Client: What chemical problem does this site pose?

Consultant: The target, an ANR family transcriptional regulator from Enterobacterales, presents a mostly helical surface where arginines and glutamates lie among aliphatic and aromatic side chains. A binder has to cover the greasy parts while accommodating charges of both signs. The structures and binding effects here are all computed, not measured, and may be mistaken.

Client: Our binder is a nanobody, numbered sequentially along its chain.

Target: MNMLNRYSRNGQILRYQRAASLAIRFEINEQWIEANETWNYAARIAPQSRWQMFSRERAQKCKHRYKR

Starting nanobody: QVQLVESGGGLVQAGGSLRLSCAASGFTGEIYFTYWYRQAPGKEREWVAAISSRGGRTRYADSVKGRFTISRDNAKNTVYLQMNSLKPEDTAVYYCNVLAFTDEGGVENYWGQGTQVTVSA

Modelled complex:
């Protein structure tokens, strides 16, 4: 058993959740470029493929809204 | 630890040009956004320009569009603000600001010390 892999998994979940929360805050503030980049980062660190796909979809929606 | 050093400010006549630099070091994360802000005496700090870390996308305040250009040199980890057609109302202390996403999930907000730009009539 590898304790580092287990803690890395839990760490990945927390890092993803925080990245997604930040992306949502950027969306609420209508900072679409920042939101897009943060969702793409979330997708890269997502610990599950479903979260990765969700994040990529959110990133694309933000990209279509670039104004600022 | 992150350090930001602005440079390139000075005194210039109206219509002149200056190039500001913001040299960054110590970033460990993949996500960071760089902004230029300015603050004239007695006024609130205002946003001037933004550049994304990966896409190279830029945004500008309406008051500087067409005159200012933000750019990035990835090899030097340095962001520039090229300021052309300067006006007395551009007189301010200019600040570099970086929002960085840490691997622990927090957002860190870094500010440089500022560089003075003075535009004489």
């Amino acid at each position: 058993m590898n304790m580092l892999n287990r803690y890395s998994r839990n760490g990945q979940i927390l890092r993803y959740q925080r990245a997604a929360s930040l992306a949502i805050r950027f969306e609420i503030n209508e900072q679409w470029i920042e939101a897009n980049e943060t969702w793409n980062y979330a997708a890269r660190i997502a610990p599950q493929s479903r979260w990765q796909m969700f994040s990529r979809e959110r990133a694309q929606k933000c990209k279509h809204r670039y104004k600022r | 630890q992150v350090q930001l050093v602005e440079s390139g400010g000075g005194l210039v006549q109206a219509g002149g040009s200056l190039r500001l630099s913001c040299a960054a070091s110590g970033f460990t994360g993949e996500i960071y956004f760089t902004y230029w802000y300015r603050q004239a005496p007695g006024k609130e700090r205002e946003w001037v320009a933004a550049i994304s870390s990966r896409g190279g996308r830029t945004r500008y305040a309406d008051s500087v569009k067409g005159r200012f250009t933000i750019s990035r040199d990835n090899a030097k980890n340095t962001v520039y603000l090229q300021m052309n057609s300067l006006k007395p109302e551009d007189t301010a202390v200019y600040y570099c600001n970086v929002l960085a996403f840490t691997d622990e999930g927090g957002v860190e907000n870094y500010w440089g010390q500022g560089t003075q730009v003075t535009v004489s009539a």

How do they meet?

Consultant: The binder's CDR1 reaches target Phe26, Glu34, Glu37, Tyr41 and Arg44. CDR2 gathers around target Ile33, Glu34 and Glu37, while CDR3 meets target Arg15, Arg18, Leu22 and Tyr41. This is our baseline, which a mutant replaces only by outperforming it. Mutations always refer to the binder.

Client: What happens with Y35N, S52L and S53R?

Consultant: Computed binding goes down. In the baseline, CDR1's Tyr35 hydrogen-bonds to target Glu34, and CDR2's Ser53 to target Glu37, with binder Ser52 just grazing the surface. Shortening the tyrosine and enlarging both serines may disrupt this polar fit, but the mutant has no reliable pose to inspect.

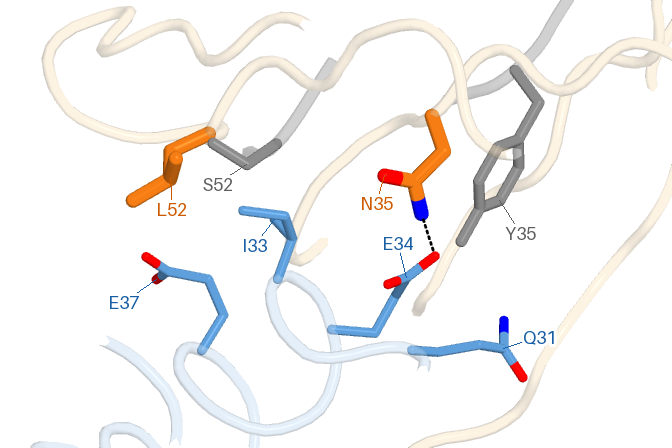
S52L and Y35N near target Gln31, Ile33, Glu34 and Glu37, with old side chains gray, new ones orange and target residues blue. Dashes in these pictures mark polar contacts in a single prediction; the text follows the consensus of the predictions, so the two can differ.

Client: And F33K, R59N and T102F?

Consultant: The modelled interface deteriorates, and its arrangement becomes uncertain. The binder gives up Phe33, which lies against target Phe26, Glu34 and Glu37, and Arg59, which pairs with target Glu34. Its Thr102 hardly reaches the target. Lysine may replace an aromatic face poorly, though the three effects are inseparable.

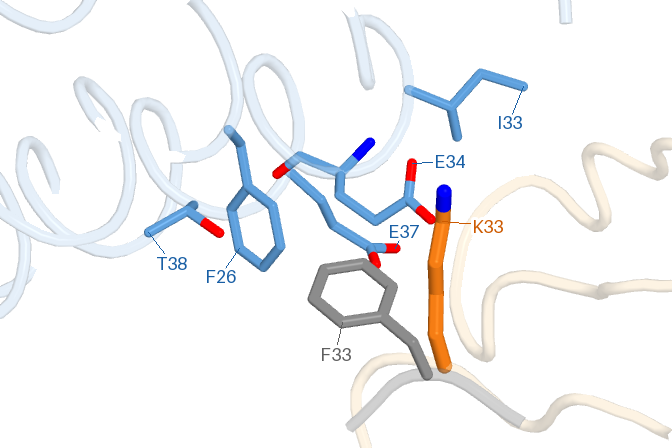
F33K overlaid on the baseline pose, with target Phe26, Glu34 and Glu37.

Client: How about Y35W, R59I and D103T?

Consultant: Predicted affinity is lower, with no dependable pose. Tryptophan lacks binder Tyr35's hydroxyl, and isoleucine cannot reproduce binder Arg59's salt bridge, so target Glu34 may lose both partners. Asp103 in CDR3 bonds to target Arg15 through backbone, which threonine could in principle retain.

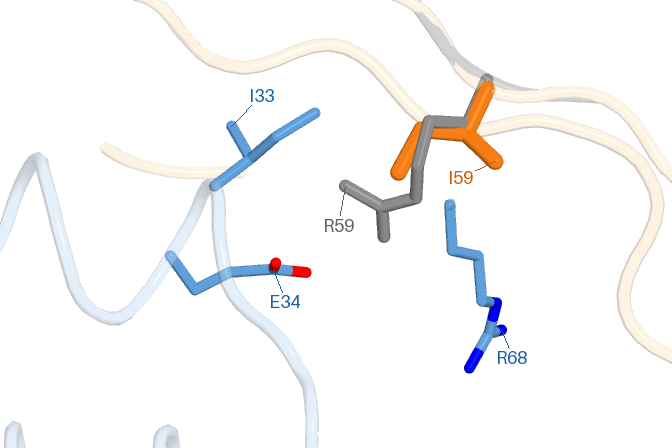
R59I overlaid on the baseline pose, with target Ile33, Glu34 and Arg68.

Client: What do E30F and F33L do in CDR1?

Consultant: They bring computed binding down. Phenylalanine cannot form binder Glu30's salt bridge to target Arg44, and leucine offers target Phe26 less flat surface than binder Phe33 does. Either could matter, since the new contacts remain unresolved.

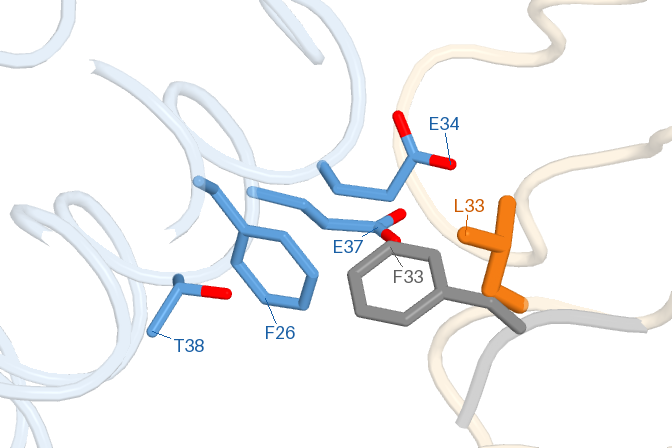
F33L overlaid on the baseline pose, with target Phe26, Glu34 and Glu37.

Client: Suppose we pair Y35N with S53A?

Consultant: The modelled interface deteriorates, leaving no trustworthy placement. Asparagine is probably too short to reach target Glu34 as binder Tyr35 does, and alanine lacks the hydroxyl that binder Ser53 offers target Glu37.

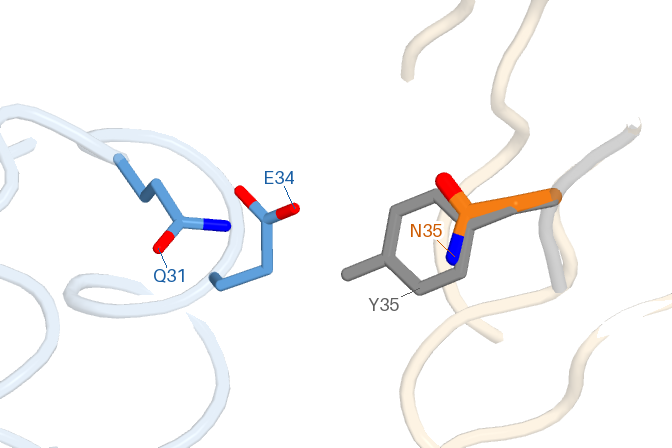
Y35N overlaid on the baseline pose, with target Gln31 and Glu34.

Client: What about D103E alone?

Consultant: Predicted affinity is essentially unchanged, so the baseline stays. The backbone hydrogen bond from binder position 103 to target Arg15 fades to a glancing contact, and binder Arg54 loses contacts with target Glu37 and Arg44. These interactions apparently contribute little overall.

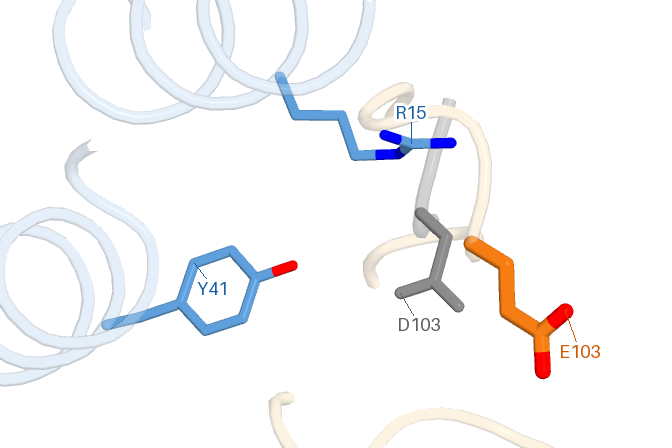
D103E with target Arg15 and Tyr41.

Client: And E30Y with G55N?

Consultant: Computed binding goes down, and the pose is in doubt. Tyrosine removes the charge that binder Glu30 presents to target Arg44. In CDR2, Gly55 bonds to target Glu37 through its backbone, and adding a side chain might strain that turn.

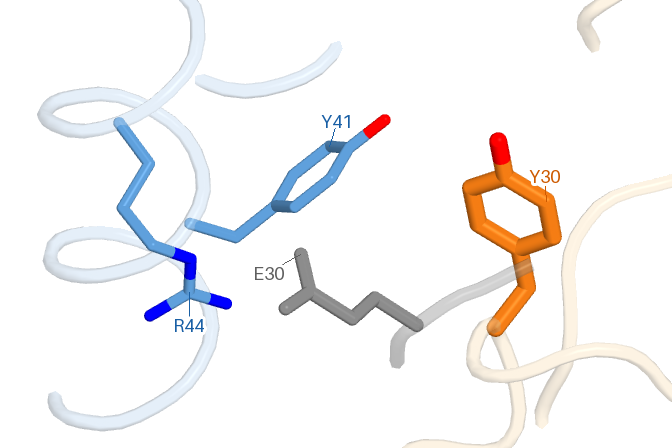
E30Y overlaid on the baseline pose, with target Tyr41 and Arg44.

Client: How does the mutant with S53K, R59F and E104Y fare?

Consultant: Computed binding holds about level, and the baseline stands. Binder Lys53 and Tyr104 make no lasting contact, giving up hydrogen bonds to target Glu37 and Arg18. Binder Phe59 rests on target Ile33 without the old salt bridge. The nanobody shifts, bringing its Tyr32 to target Phe26 and Thr38, which may offset the losses.

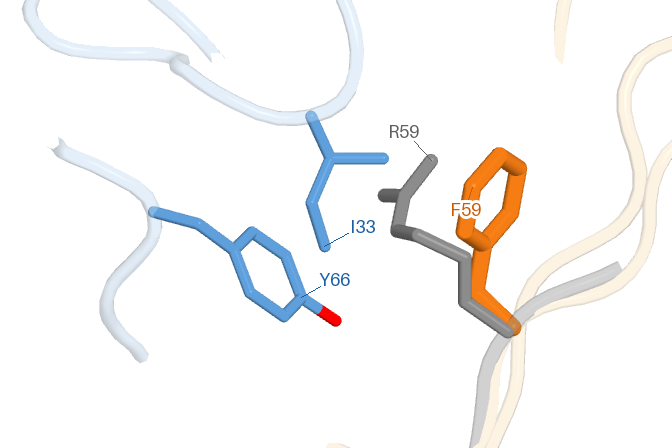
R59F with target Ile33 and Tyr66, the old binder overlaid on the new pose.

Client: What comes of R54K, T102S and V107T?

Consultant: The modelled interface improves, and this mutant becomes the baseline. Binder Lys54 drops arginine's contacts with target Glu37 and still sits near the like charge of target Arg44. In CDR3, Ser102 has no stable contact, and Thr107 lies on target Leu22 as valine did. These contacts don't explain the gain.

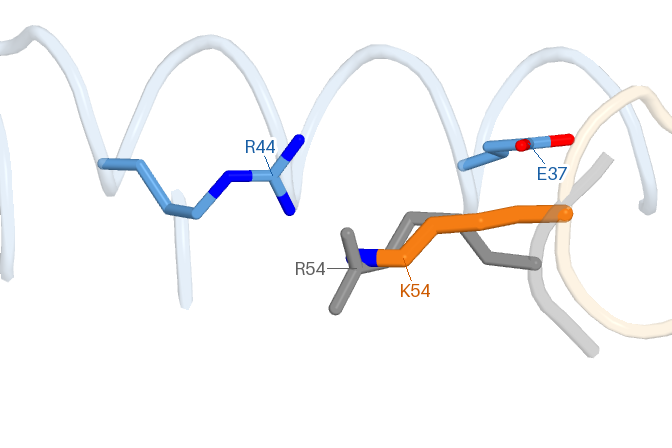
R54K with target Glu37 and Arg44.

Client: What does F101W do in CDR3?

Consultant: Predicted affinity is much higher, making this the new baseline. Binder Phe101 touches target Arg18, Ala19, Leu22 and Tyr41, whereas tryptophan keeps only Arg18, whose flat guanidinium group suits an indole. The pose also moves: binder Glu30 gains a salt bridge to target Arg15 and a hydrogen bond to target Tyr41, and binder Tyr32 settles on target Leu22. The benefit probably comes from this wider reseating, despite binder Ser53 losing a hydrogen bond to target Glu37.

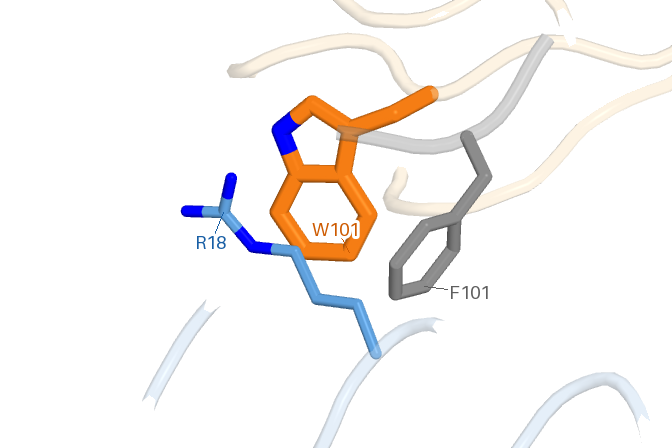
F101W with target Arg18, the old binder overlaid on the new pose.

Client: From there, what about E30F and R57H?

Consultant: Computed binding goes down sharply, and no credible pose emerges. Phenylalanine cannot make binder Glu30's polar links to target Arg15 and Tyr41. In CDR2, Arg57 pairs with target Glu37 and hydrogen-bonds to target Tyr66, and a shorter, mostly neutral histidine is unlikely to do both.

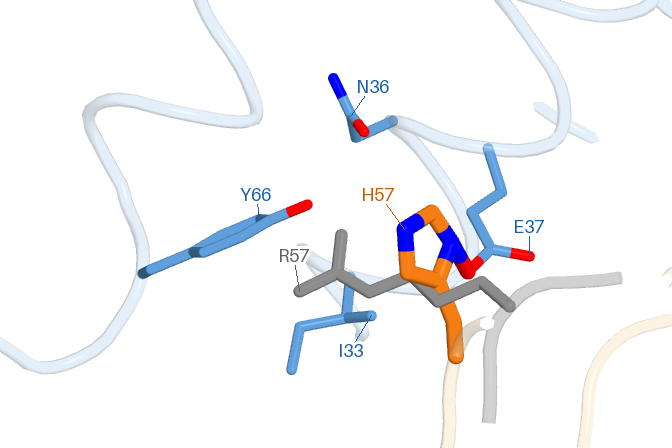
R57H with target Ile33, Asn36, Glu37 and Tyr66.

Client: And E30S by itself?

Consultant: The modelled interface deteriorates severely. Binder Ser30 only brushes target Tyr41, losing both the hydrogen bond there and the salt bridge to target Arg15. The nanobody shifts, and its Tyr32 leaves target Leu22 and Tyr41. This suggests that glutamate's reach and charge anchor the pose.

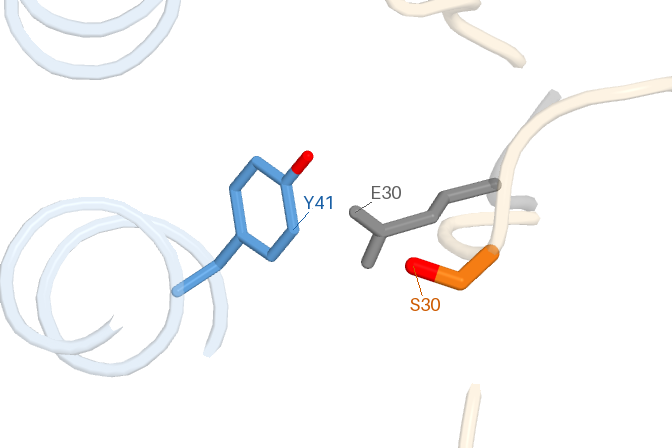
E30S with target Tyr41, the old binder overlaid on the new pose.

Client: How do Y35F and L99Q behave together?

Consultant: Predicted affinity is far lower, with the placement unresolved. Binder position 35 loses its hydroxyl for target Glu34. Leu99 in CDR3 sits against target Leu22 and Phe26, a greasy patch that should suit glutamine poorly. This mutant alone cannot apportion the loss.

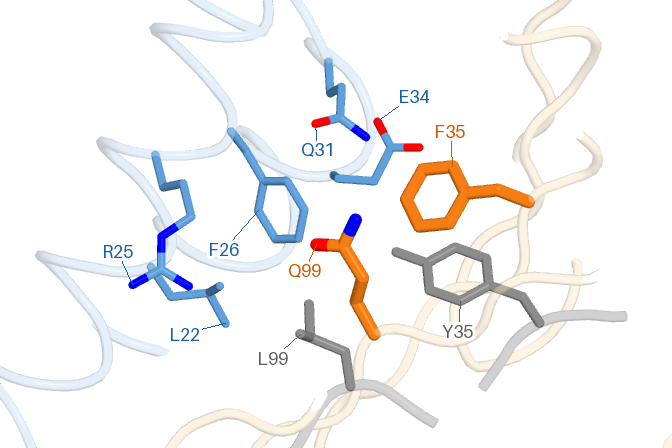
L99Q and Y35F with target Leu22, Phe26 and Glu34.

Client: What if we restore the arginine with K54R?

Consultant: Computed binding goes down. Both side chains lie against target Tyr41, but the arginine loses binder Lys54's backbone hydrogen bond to target Arg44 and approaches target Arg6 and Arg15. Repulsion is a plausible cause, so lysine seems the better fit in this pose.

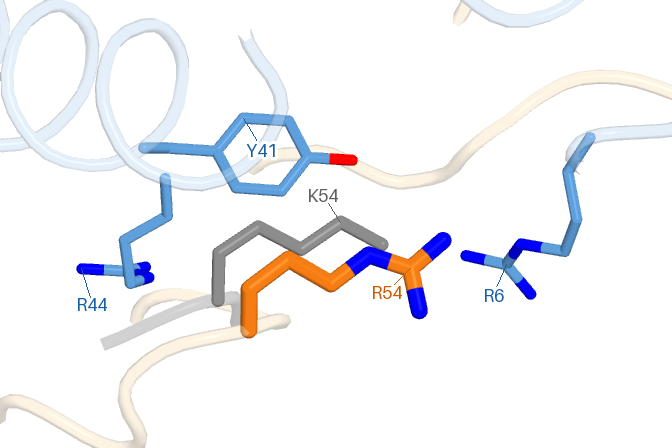
K54R with target Arg6, Tyr41 and Arg44.

Client: And Y35F alone?

Consultant: The modelled interface deteriorates drastically, and no convincing pose remains. Only the hydroxyl of binder Tyr35 is removed, which points to its hydrogen bond with target Glu34 as central. This mutation also suffices for a large loss without L99Q, leaving that mutation's own effect unknown.

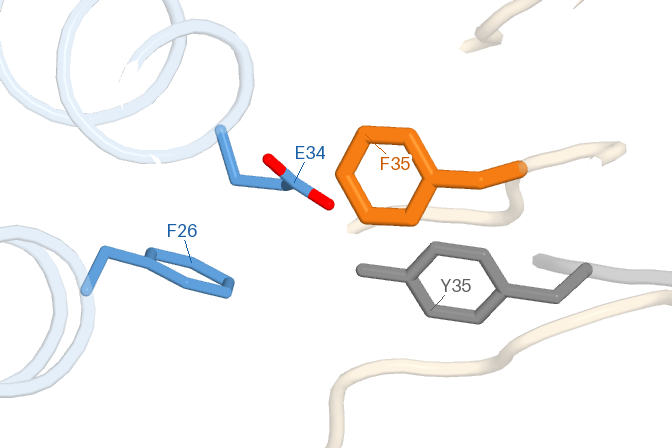
Y35F with target Phe26 and Glu34.

Client: What about R59M with D103E?

Consultant: Predicted affinity is higher, and both mutations enter the baseline. In CDR2, Met59 trades arginine's salt bridge for packing against target Glu34 while staying on target Ile33, and binder Gly55 regains its backbone bond to target Glu37. Binder position 103 makes no persistent contact either way. A flexible nonpolar chain beside Ile33 is the likelier explanation, as D103E was neutral earlier, but methionine is not tested alone.

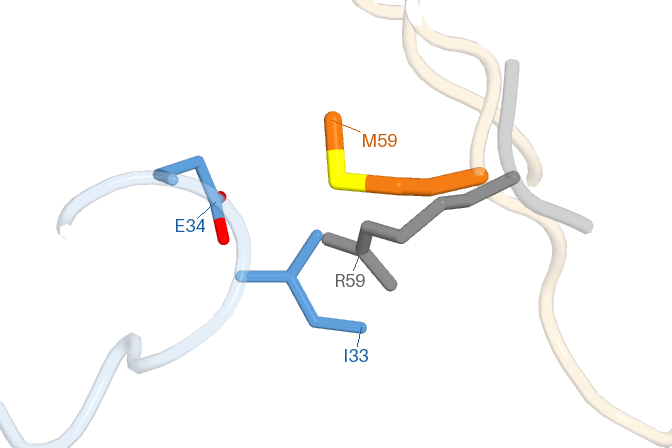
R59M with target Ile33 and Glu34.

Client: And Y35Q, S52V and K54Y?

Consultant: Computed binding goes down steeply, with no pose to rely on. Glutamine can donate a hydrogen bond but may not reach target Glu34 as binder Tyr35 does. Valine cannot keep the bond that binder Ser52 now makes to target Glu37, and tyrosine adds bulk where binder Lys54 meets target Tyr41. Any of these could contribute.

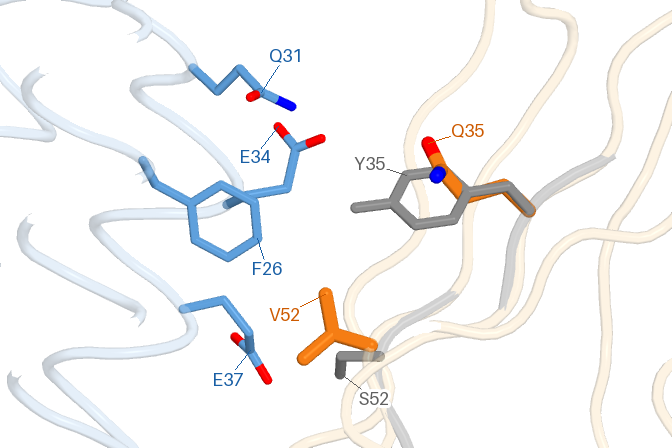
Y35Q and S52V overlaid on the baseline pose, with target Phe26, Gln31, Glu34 and Glu37.

Client: Which design comes out best?

Consultant: The baseline carrying R54K, R59M, F101W, T102S, D103E and V107T. Its predicted affinity is far higher than the starting nanobody's, and its interface is modelled with confidence.

Its sequence is: QVQLVESGGGLVQAGGSLRLSCAASGFTGEIYFTYWYRQAPGKEREWVAAISSKGGRTMYADSVKGRFTISRDNAKNTVYLQMNSLKPEDTAVYYCNVLAWSEEGGTENYWGQGTQVTVSA

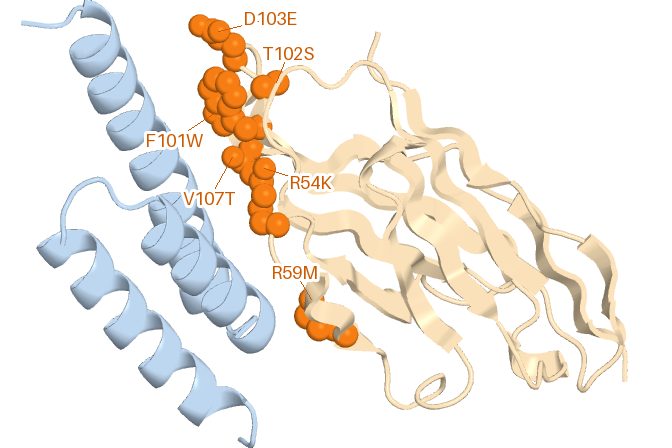
The whole final complex, with the target pale blue, the binder pale orange and side chains that differ from the start as orange spheres.

Client: So what does this target want from a binder?

Consultant: The predictions favor precise polar anchors around a packed center. Single mutations give the strongest support to binder Glu30 reaching target Arg15 and Tyr41, binder Tyr35 offering its hydroxyl to target Glu34, and a tryptophan at binder position 101 against target Arg18. They also favor lysine over arginine at binder position 54.

Less directly, they favor binder Tyr32, Phe33, Leu99 and Thr107 covering the patch around target Leu22 and Phe26, and binder Met59 lying on target Ile33. Around target Glu37, the model places a small hydroxyl at binder position 52, glycine's backbone at 55 and arginine at 57.

The predictions argue against removing binder Tyr35's hydroxyl, giving up binder Glu30's charge and reach, or pushing positive charge toward target Arg6 and Arg15. They also caution against preserving every salt bridge on principle, since the best design does without the one at binder position 59.